The target is the NAD-dependent epimerase/dehydratase from Halobacillus yeomjeoni.

Target sequence: MLVTVKPCFHWIGYHICSALLQEGVHVVGIDRMENCLSDELYMYIGRNSNFQHFYHIEDKENHIHHNDGEKTVKYDGKNLIIETDQGGWRESIDLPRLYGEWMDIPQTEVETEREFQQWIQHSEAVYIGDFLKSFIPYLLERGNNRDFSFAPVFDNEKEEKNIHATWKNIHFSKPMD

Starting minibinder sequence: HRERYSIEYLRRIIERIEELLKENAEYLRRNGFDDDEYYRHYRKVRERLQELKERLERRLREQQ

The two are predicted to dock like this:
């Protein structure tokens, strides 16, 4: 099975690619790679033999043939758009507010892990890994459930670990002068 | 909105790319020159890593 993800090095696209690769799915990533974050994220998944990157979607279409049942997942800045070949399946998935590794810091006022936790609580943000536990099976099983549904997991200990790991990642990985 | 990265951050990424290039070179050497899918994949990975390194080195010079 082949899934194309665009952009694959936006933090949401990266998490989708990583989750798909963990399932043994072949992944094509489309990304112009215009910043240092994309360079860094390539180092984590680009060597995976199930992963192939192209700068532009046209480059992929010149190199890939005979992929019946291929799916494309696009992040357009607000939603996830699922497509198969033209005229097949096209669906827009409304995203909850998400948090996770490599995200942009949500507000200039968030300077500590405690402030980050408060932002998550007030915005009702969901850890992207928990969201993807519902989204990836839906994507791969296609049509078994006509409506995507997601119910947040309420586990305080796990949530604290997710918040802590995310904060360490975004605080450490985006140093600016 | 224009992002500037610390010099230390850029150097660390470049050093990590150099480590990955060494690992990639060892894989290519160990497997010799054949046309299987893995060998072609690692050659493409080498090319991409070199591109990233050159781009980051240029950015490092421009921020100094």
């Amino acid at each position: 099975m082949l899934v194309t993800v665009k952009p694959c090095f936006h933090w949401i696209g990266y998490h989708i690619c990583s989750a798909l690769l963990q399932e043994g799915v072949h992944v094509v990533g489309i990304d112009r790679m215009e910043n240092c974050l994309s360079d860094e994220l390539y180092m984590y998944i680009g060597r995976n033999s199930n992963f192939q990157h192209f700068y532009h979607i046209e480059d992929k279409e010149n190199h890939i043939h005979h992929n019946d049942g291929e799916k494309t997942v696009k992040y357009d800045g607000k939603n996830l758009i699922i497509e198969t070949d033209q005229g097949g399946w096209r669906e827009s998935i409304d995203l909850p507010r998400l948090y996770g590794e490599w995200m942009d810091i949500p507000q200039t006022e968030v300077e500590t892990e405690r402030e980050f936790q408060q932002w998550i609580q007030h915005s009702e943000a969901v850890y992207i890994g928990d969201f993807l536990k519902s989204f990836i099976p839906y994507l791969l099983e296609r049509g078994n459930n006509r409506d995507f549904s997601f119910a947040p997991v309420f586990d305080n200990e796990k949530e604290e670990k997710n918040i802590h790991a995310t904060w360490k990642n975004i605080h450490f990985s985006k140093p600016m002068d | 909105h224009r992002e500037r990265y610390s010099i230390e951050y850029l150097r660390r990424i470049i050093e990590r790319i150099e480590e990955l290039l060494k690992e990639n070179a060892e894989y290519l050497r160990r497997n010799g020159f054949d046309d299987d899918e893995y060998y072609r994949h690692y050659r493409k990975v080498r090319e991409r890593l070199q591109e990233l390194k050159e781009r980051l080195e240029r950015r490092l010079r421009e921020q100094q």

Every structure and binding outcome here comes from computation rather than experiment.

What does R55→F do in the binder's second helix? It is predicted to be deleterious. Arginine donates a hydrogen bond to the backbone of target M33, which phenylalanine's ring cannot do. That loss may explain the result, though the variant cannot be placed reliably on the target.

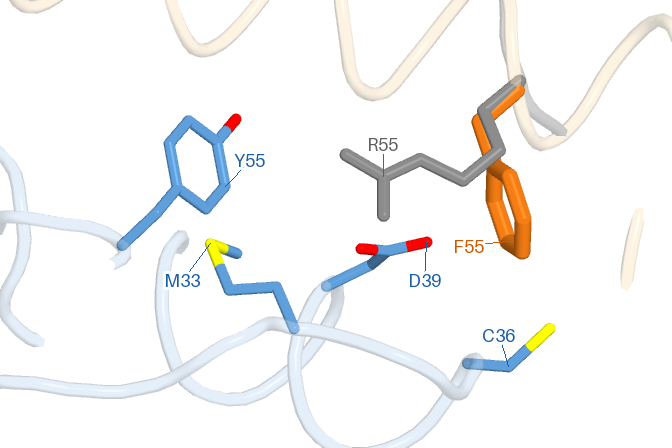
R55→F laid onto the earlier pose near target M33, C36 and D39, with the old side chain gray, the new one orange and target residues blue. Each close-up shows one of several predicted models, with close polar atoms joined by dashes; the text counts only contacts that most of the models share.

How does L49→W, in the same helix, compare with the start? Predicted binding is far weaker. Leucine rests against target Y42, and with tryptophan the binding mode becomes uncertain. The much larger ring system probably does not fit.

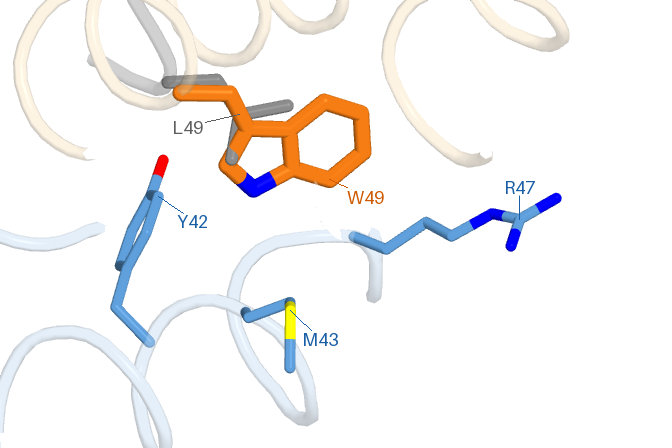
L49→W beside target Y42, M43 and R47.

What about E51→D, also in the second helix? This variant is predicted to bind more weakly. Glutamate hydrogen-bonds to target Y55. Aspartate keeps the charge but is one carbon shorter and may not reach, although there is no dependable structure to confirm this.

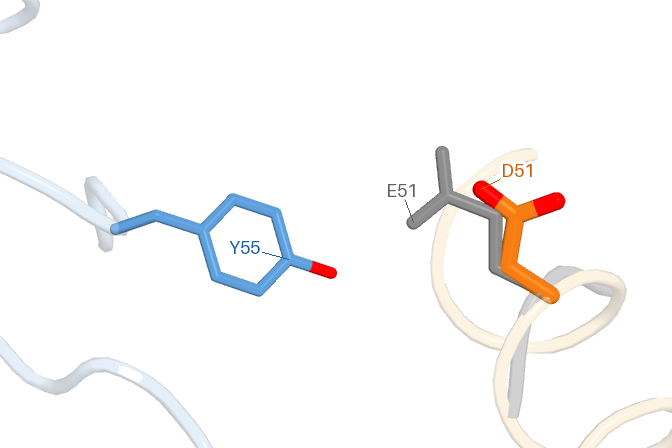
E51→D beside target Y55.

What happens with E3→D in the binder's opening loop and V45→K in its second helix? The pair is predicted to be strongly deleterious. Binder E3 touches target M176 and binder V45 lies against target R47, while the new contacts are unresolved. Lysine could repel that arginine, but either substitution may be responsible.

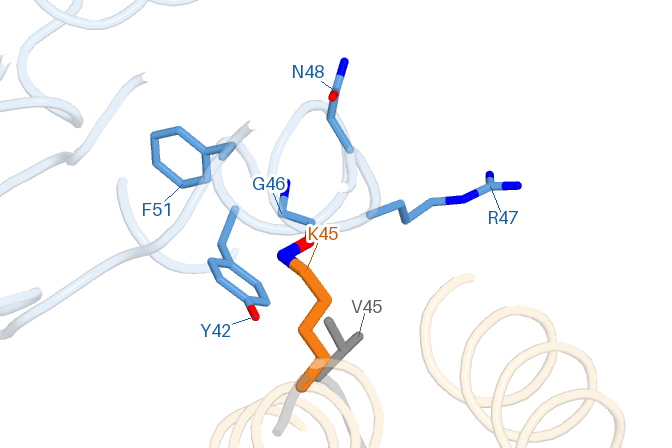
V45→K among target Y42, G46, R47 and N48.

Can lysine stand in for arginine, with R4→K in the loop and R55→K in the second helix? Predicted binding is weaker. Binder position 4 loses its salt bridge to target D177 and only grazes that residue and M176. Binder K55 keeps the bond to the target's M33 backbone and adds a salt bridge to D39. The loss in the loop may outweigh that gain.

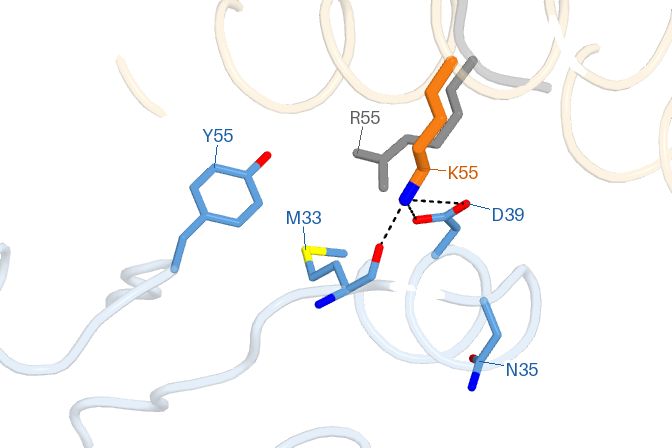
R55→K near target M33, N35 and D39.

What comes of R16→I in the first helix together with L56→E in the second? The variant is predicted to bind far more weakly, so the start remains the running best. Binder R16 leans on target M43 and binder L56 on target C36, and their replacements yield no trustworthy arrangement. Glutamate may be unwelcome near the target's acidic D39 and E40, but its effect is not isolated.

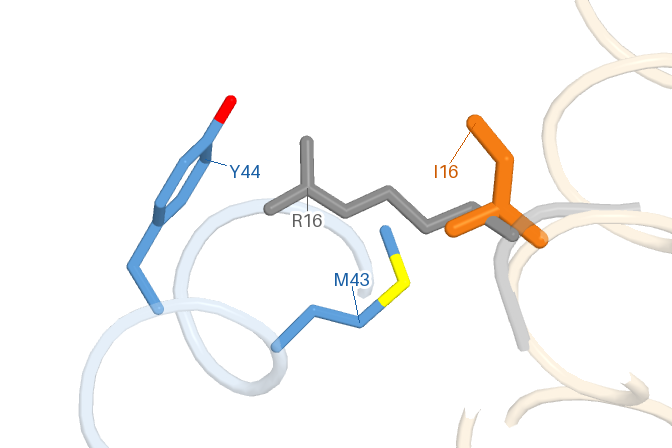
R16→I laid onto the earlier pose beside target M43 and Y44.

How does R48→K fare in the second helix? It is predicted to be beneficial, and the variant becomes the running best. Lysine keeps arginine's contact with target Y42 and its hydrogen bond to H53, but lets go of Y55. Elsewhere, binder R16 gains a salt bridge to target E40, binder Y5 and Y9 gain contacts, and binder R59 leaves target C36. The benefit may come from this wider resettling, since the local contacts do not explain it.

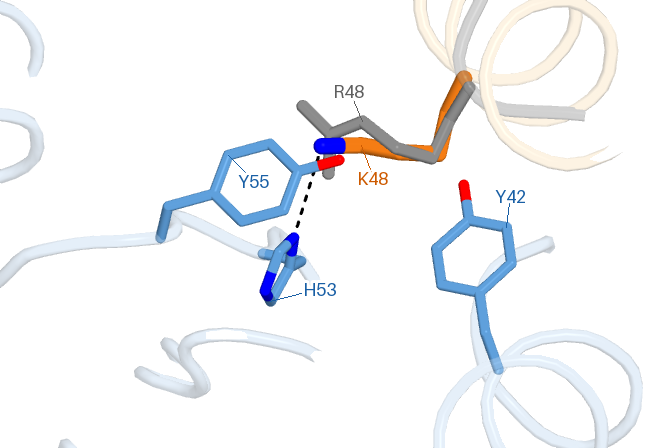
R48→K beside target Y42, H53 and Y55.

With K48 in place, what do R2→I in the loop and L56→F in the second helix do? Predicted binding is stronger, and both are carried forward. Binder R2 has no steady partner, whereas isoleucine meets target I105 and K174. Binder L56 now only skims target C36 and D39, whereas phenylalanine covers both and E40. The binder also shifts, and its Y5 gains hydrogen bonds to target E40 and the L37 backbone. Fuller packing plausibly helps, though neither substitution can take the credit alone.

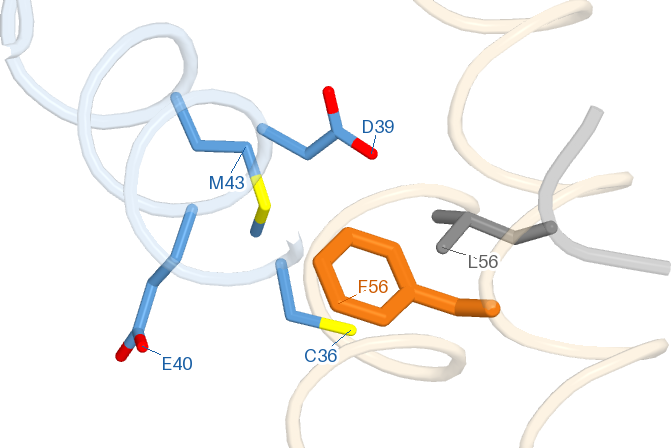
L56→F beside target C36, D39, E40 and M43.

What is the effect of H41→W in the second helix? It is predicted to be strongly deleterious. Histidine hydrogen-bonds to the backbone of target R47. The variant has no well-defined placement, and tryptophan may simply be too bulky here.

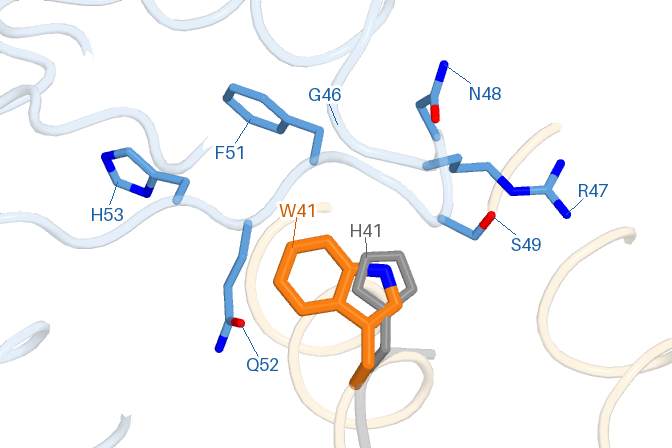
H41→W laid onto the earlier pose near target R47, N48, S49 and F51.

Does Y5→F, which removes one hydroxyl from the binder's loop, matter? Predicted binding is far weaker. Tyrosine sits against target C36 while hydrogen-bonding to E40 and the L37 backbone. The new contacts are uncertain, but because the ring remains, the hydroxyl's bonds are the likely loss.

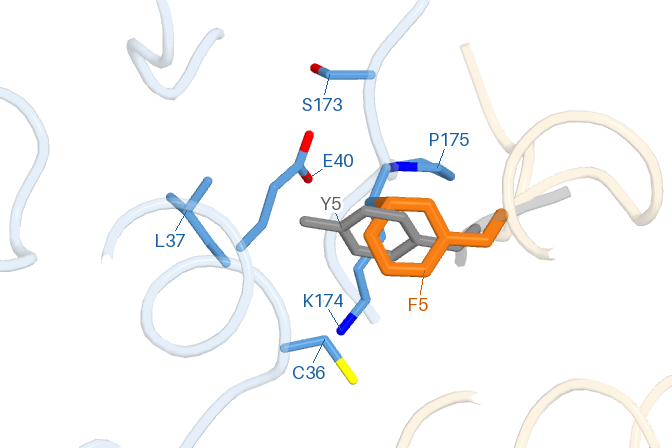
Y5→F near target C36, L37, E40 and P175.

Back in the second helix, what about H41→R? The variant is predicted to bind far more weakly. Histidine's bond to the backbone of target R47 gives way to an unsettled interface. A long, positive side chain may be poorly suited beside that target arginine.

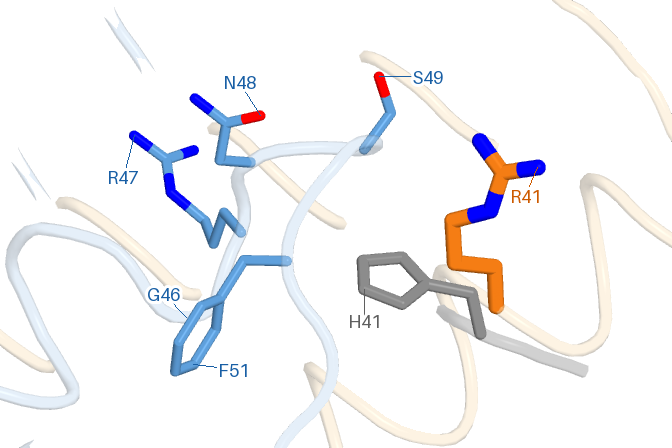
H41→R near target R47, N48 and S49.

What follows from S6→F in the loop combined with F56→R in the second helix? Together they are predicted to be strongly deleterious. Binder S6 only brushes target P175, while binder F56 covers target C36, D39 and E40. The variant cannot be positioned with confidence, so losing the ring at 56 and crowding the loop both remain possible causes.

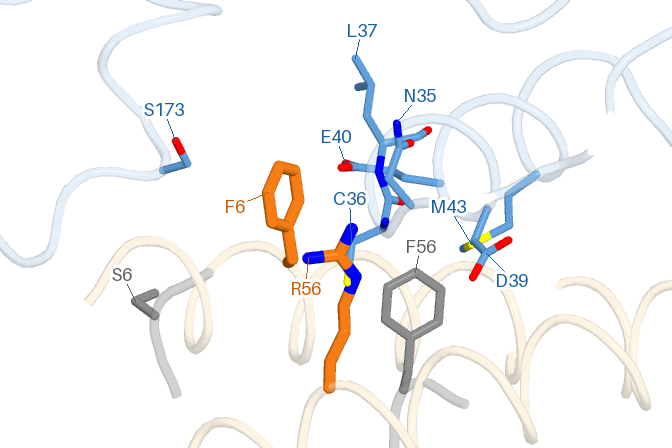
F56→R and S6→F laid onto the earlier pose near target C36, D39, E40 and S173.

How does the second helix take H41→Y? Predicted binding is far weaker. No reliable contacts emerge to replace histidine's bond to the target's R47 backbone. Tyrosine reaches farther, and its hydroxyl may find neither room nor a partner.

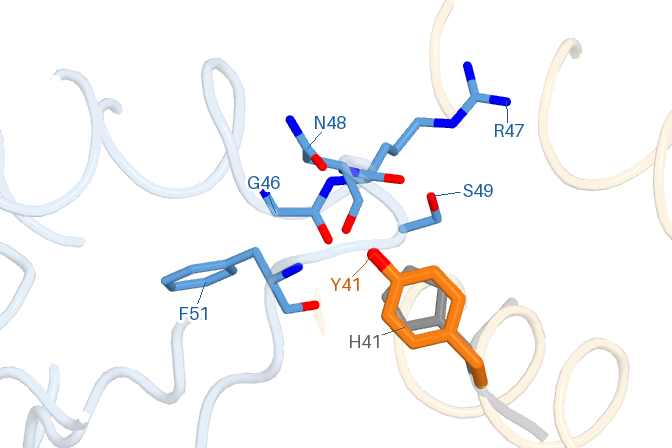
H41→Y laid onto the earlier pose near target R47, N48 and S49.

What does N24→K do in the first helix? It is predicted to be strongly deleterious. Asparagine has no lasting contact with the target and the variant's placement is uncertain, so contacts do not explain this. Added positive charge near target R47 is one possibility.

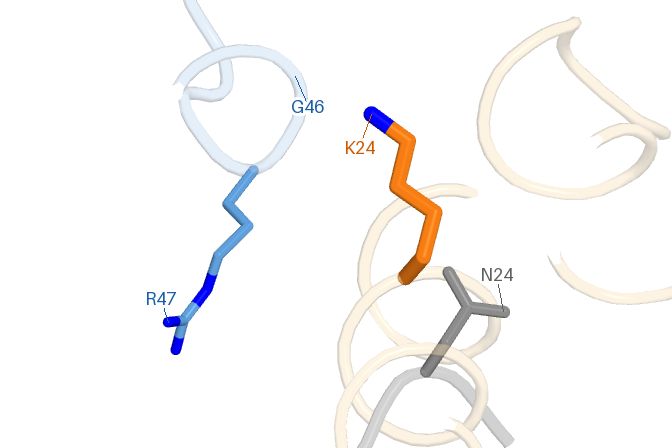
N24→K near target G46 and R47.

What about I13→L, an exchange of isomers in the first helix? The variant is predicted to bind more tightly and becomes the running best. Both side chains nestle against target E40 and M43, and elsewhere binder K48 loses touch with target Y55. Leucine's different branching may fit better, but the contacts show no clear cause.

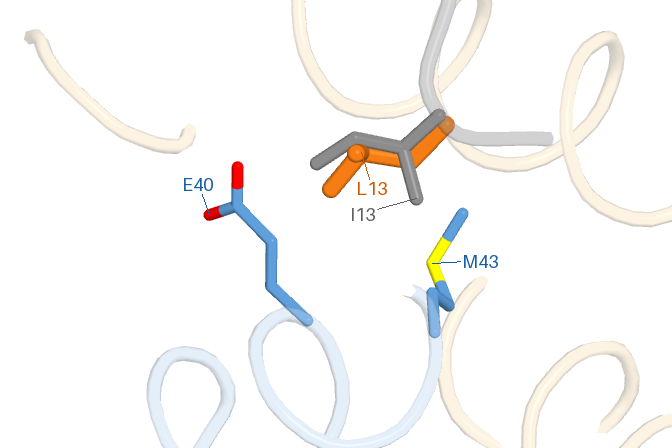
I13→L beside target E40 and M43.

What happens when H41→F and R46→Q enter the second helix together? They are predicted to be beneficial, and both join the running best. Phenylalanine gives up histidine's bond to the target's R47 backbone, keeps its contact with S49 and adds N48. The binder's own Y42 now lies against target R47 and bonds to that backbone instead. Binder position 46 has no steady partner before or after. A compact nonpolar ring may fit where tryptophan, arginine and tyrosine seem not to, but removing the charge at 46 could also contribute.

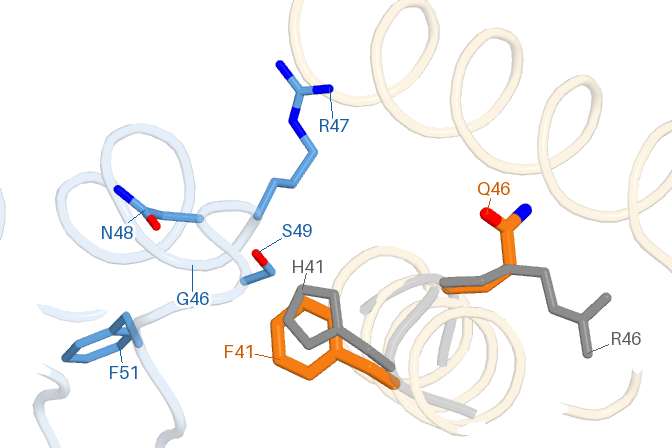
H41→F and R46→Q with target R47, N48, S49 and F51.

What does R4→N do in the loop? It is predicted to be neutral, and the running best keeps arginine. By now binder R4 rests on target S173, whereas asparagine scarcely reaches P175. Binder R12 gains contact with target F172, while binder Y5 and F56 lose packing against target L37 and C36, respectively. These changes may roughly cancel.

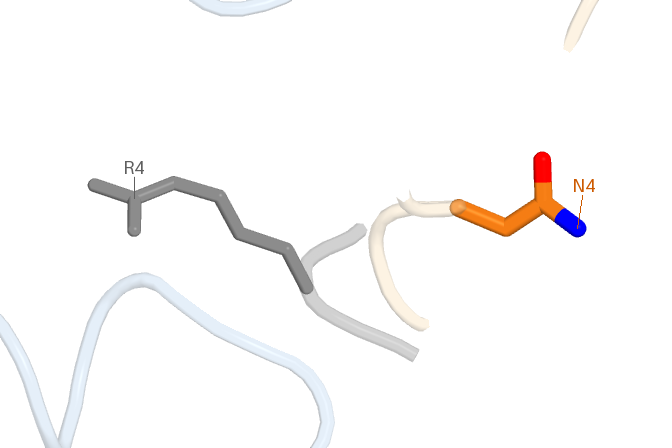
R4→N with the old binder laid onto the new pose and no target residue close enough to draw.

The overall best carries R2→I, I13→L, H41→F, R46→Q, R48→K and L56→F, and is predicted to bind far more tightly than the start, with a confidently modelled interface.

Final sequence: HIERYSIEYLRRLIERIEELLKENAEYLRRNGFDDDEYYRFYRKVQEKLQELKERFERRLREQQ

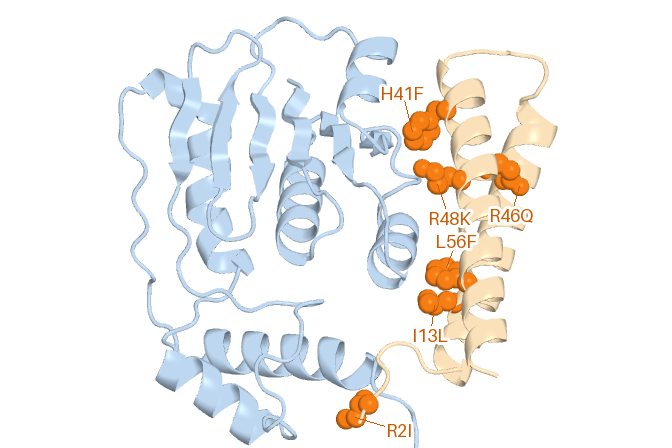
The whole final complex, with the target pale blue, the binder pale orange and side chains that differ from the start as orange spheres.

So what does this target want from a binder? The predictions favor nonpolar side chains around target M43, supplied by binder L13, I17 and L20, and leucines at binder positions 49 and 52 against target Y42. They also favor phenylalanine at binder 56, over target C36 and D39, and at 41, against target N48 and S49, though each arrives with a second substitution.

Around this core, the favored polar groups are binder Y5 and Y9 bonding to target E40, binder E23 pairing with target R47, and binder Y42 bonding to that arginine's backbone. Farther along the binder's second helix, the preference is for lysine at 48 against target Y42, glutamate at 51 reaching target Y55, and arginine at 55 near target M33 and D39.

The predictions disfavor removing the binder's Y5 hydroxyl, shortening its E51, putting tryptophan at 49, or putting tryptophan, tyrosine or arginine at 41. More tentatively, they argue against new positive charge near target R47.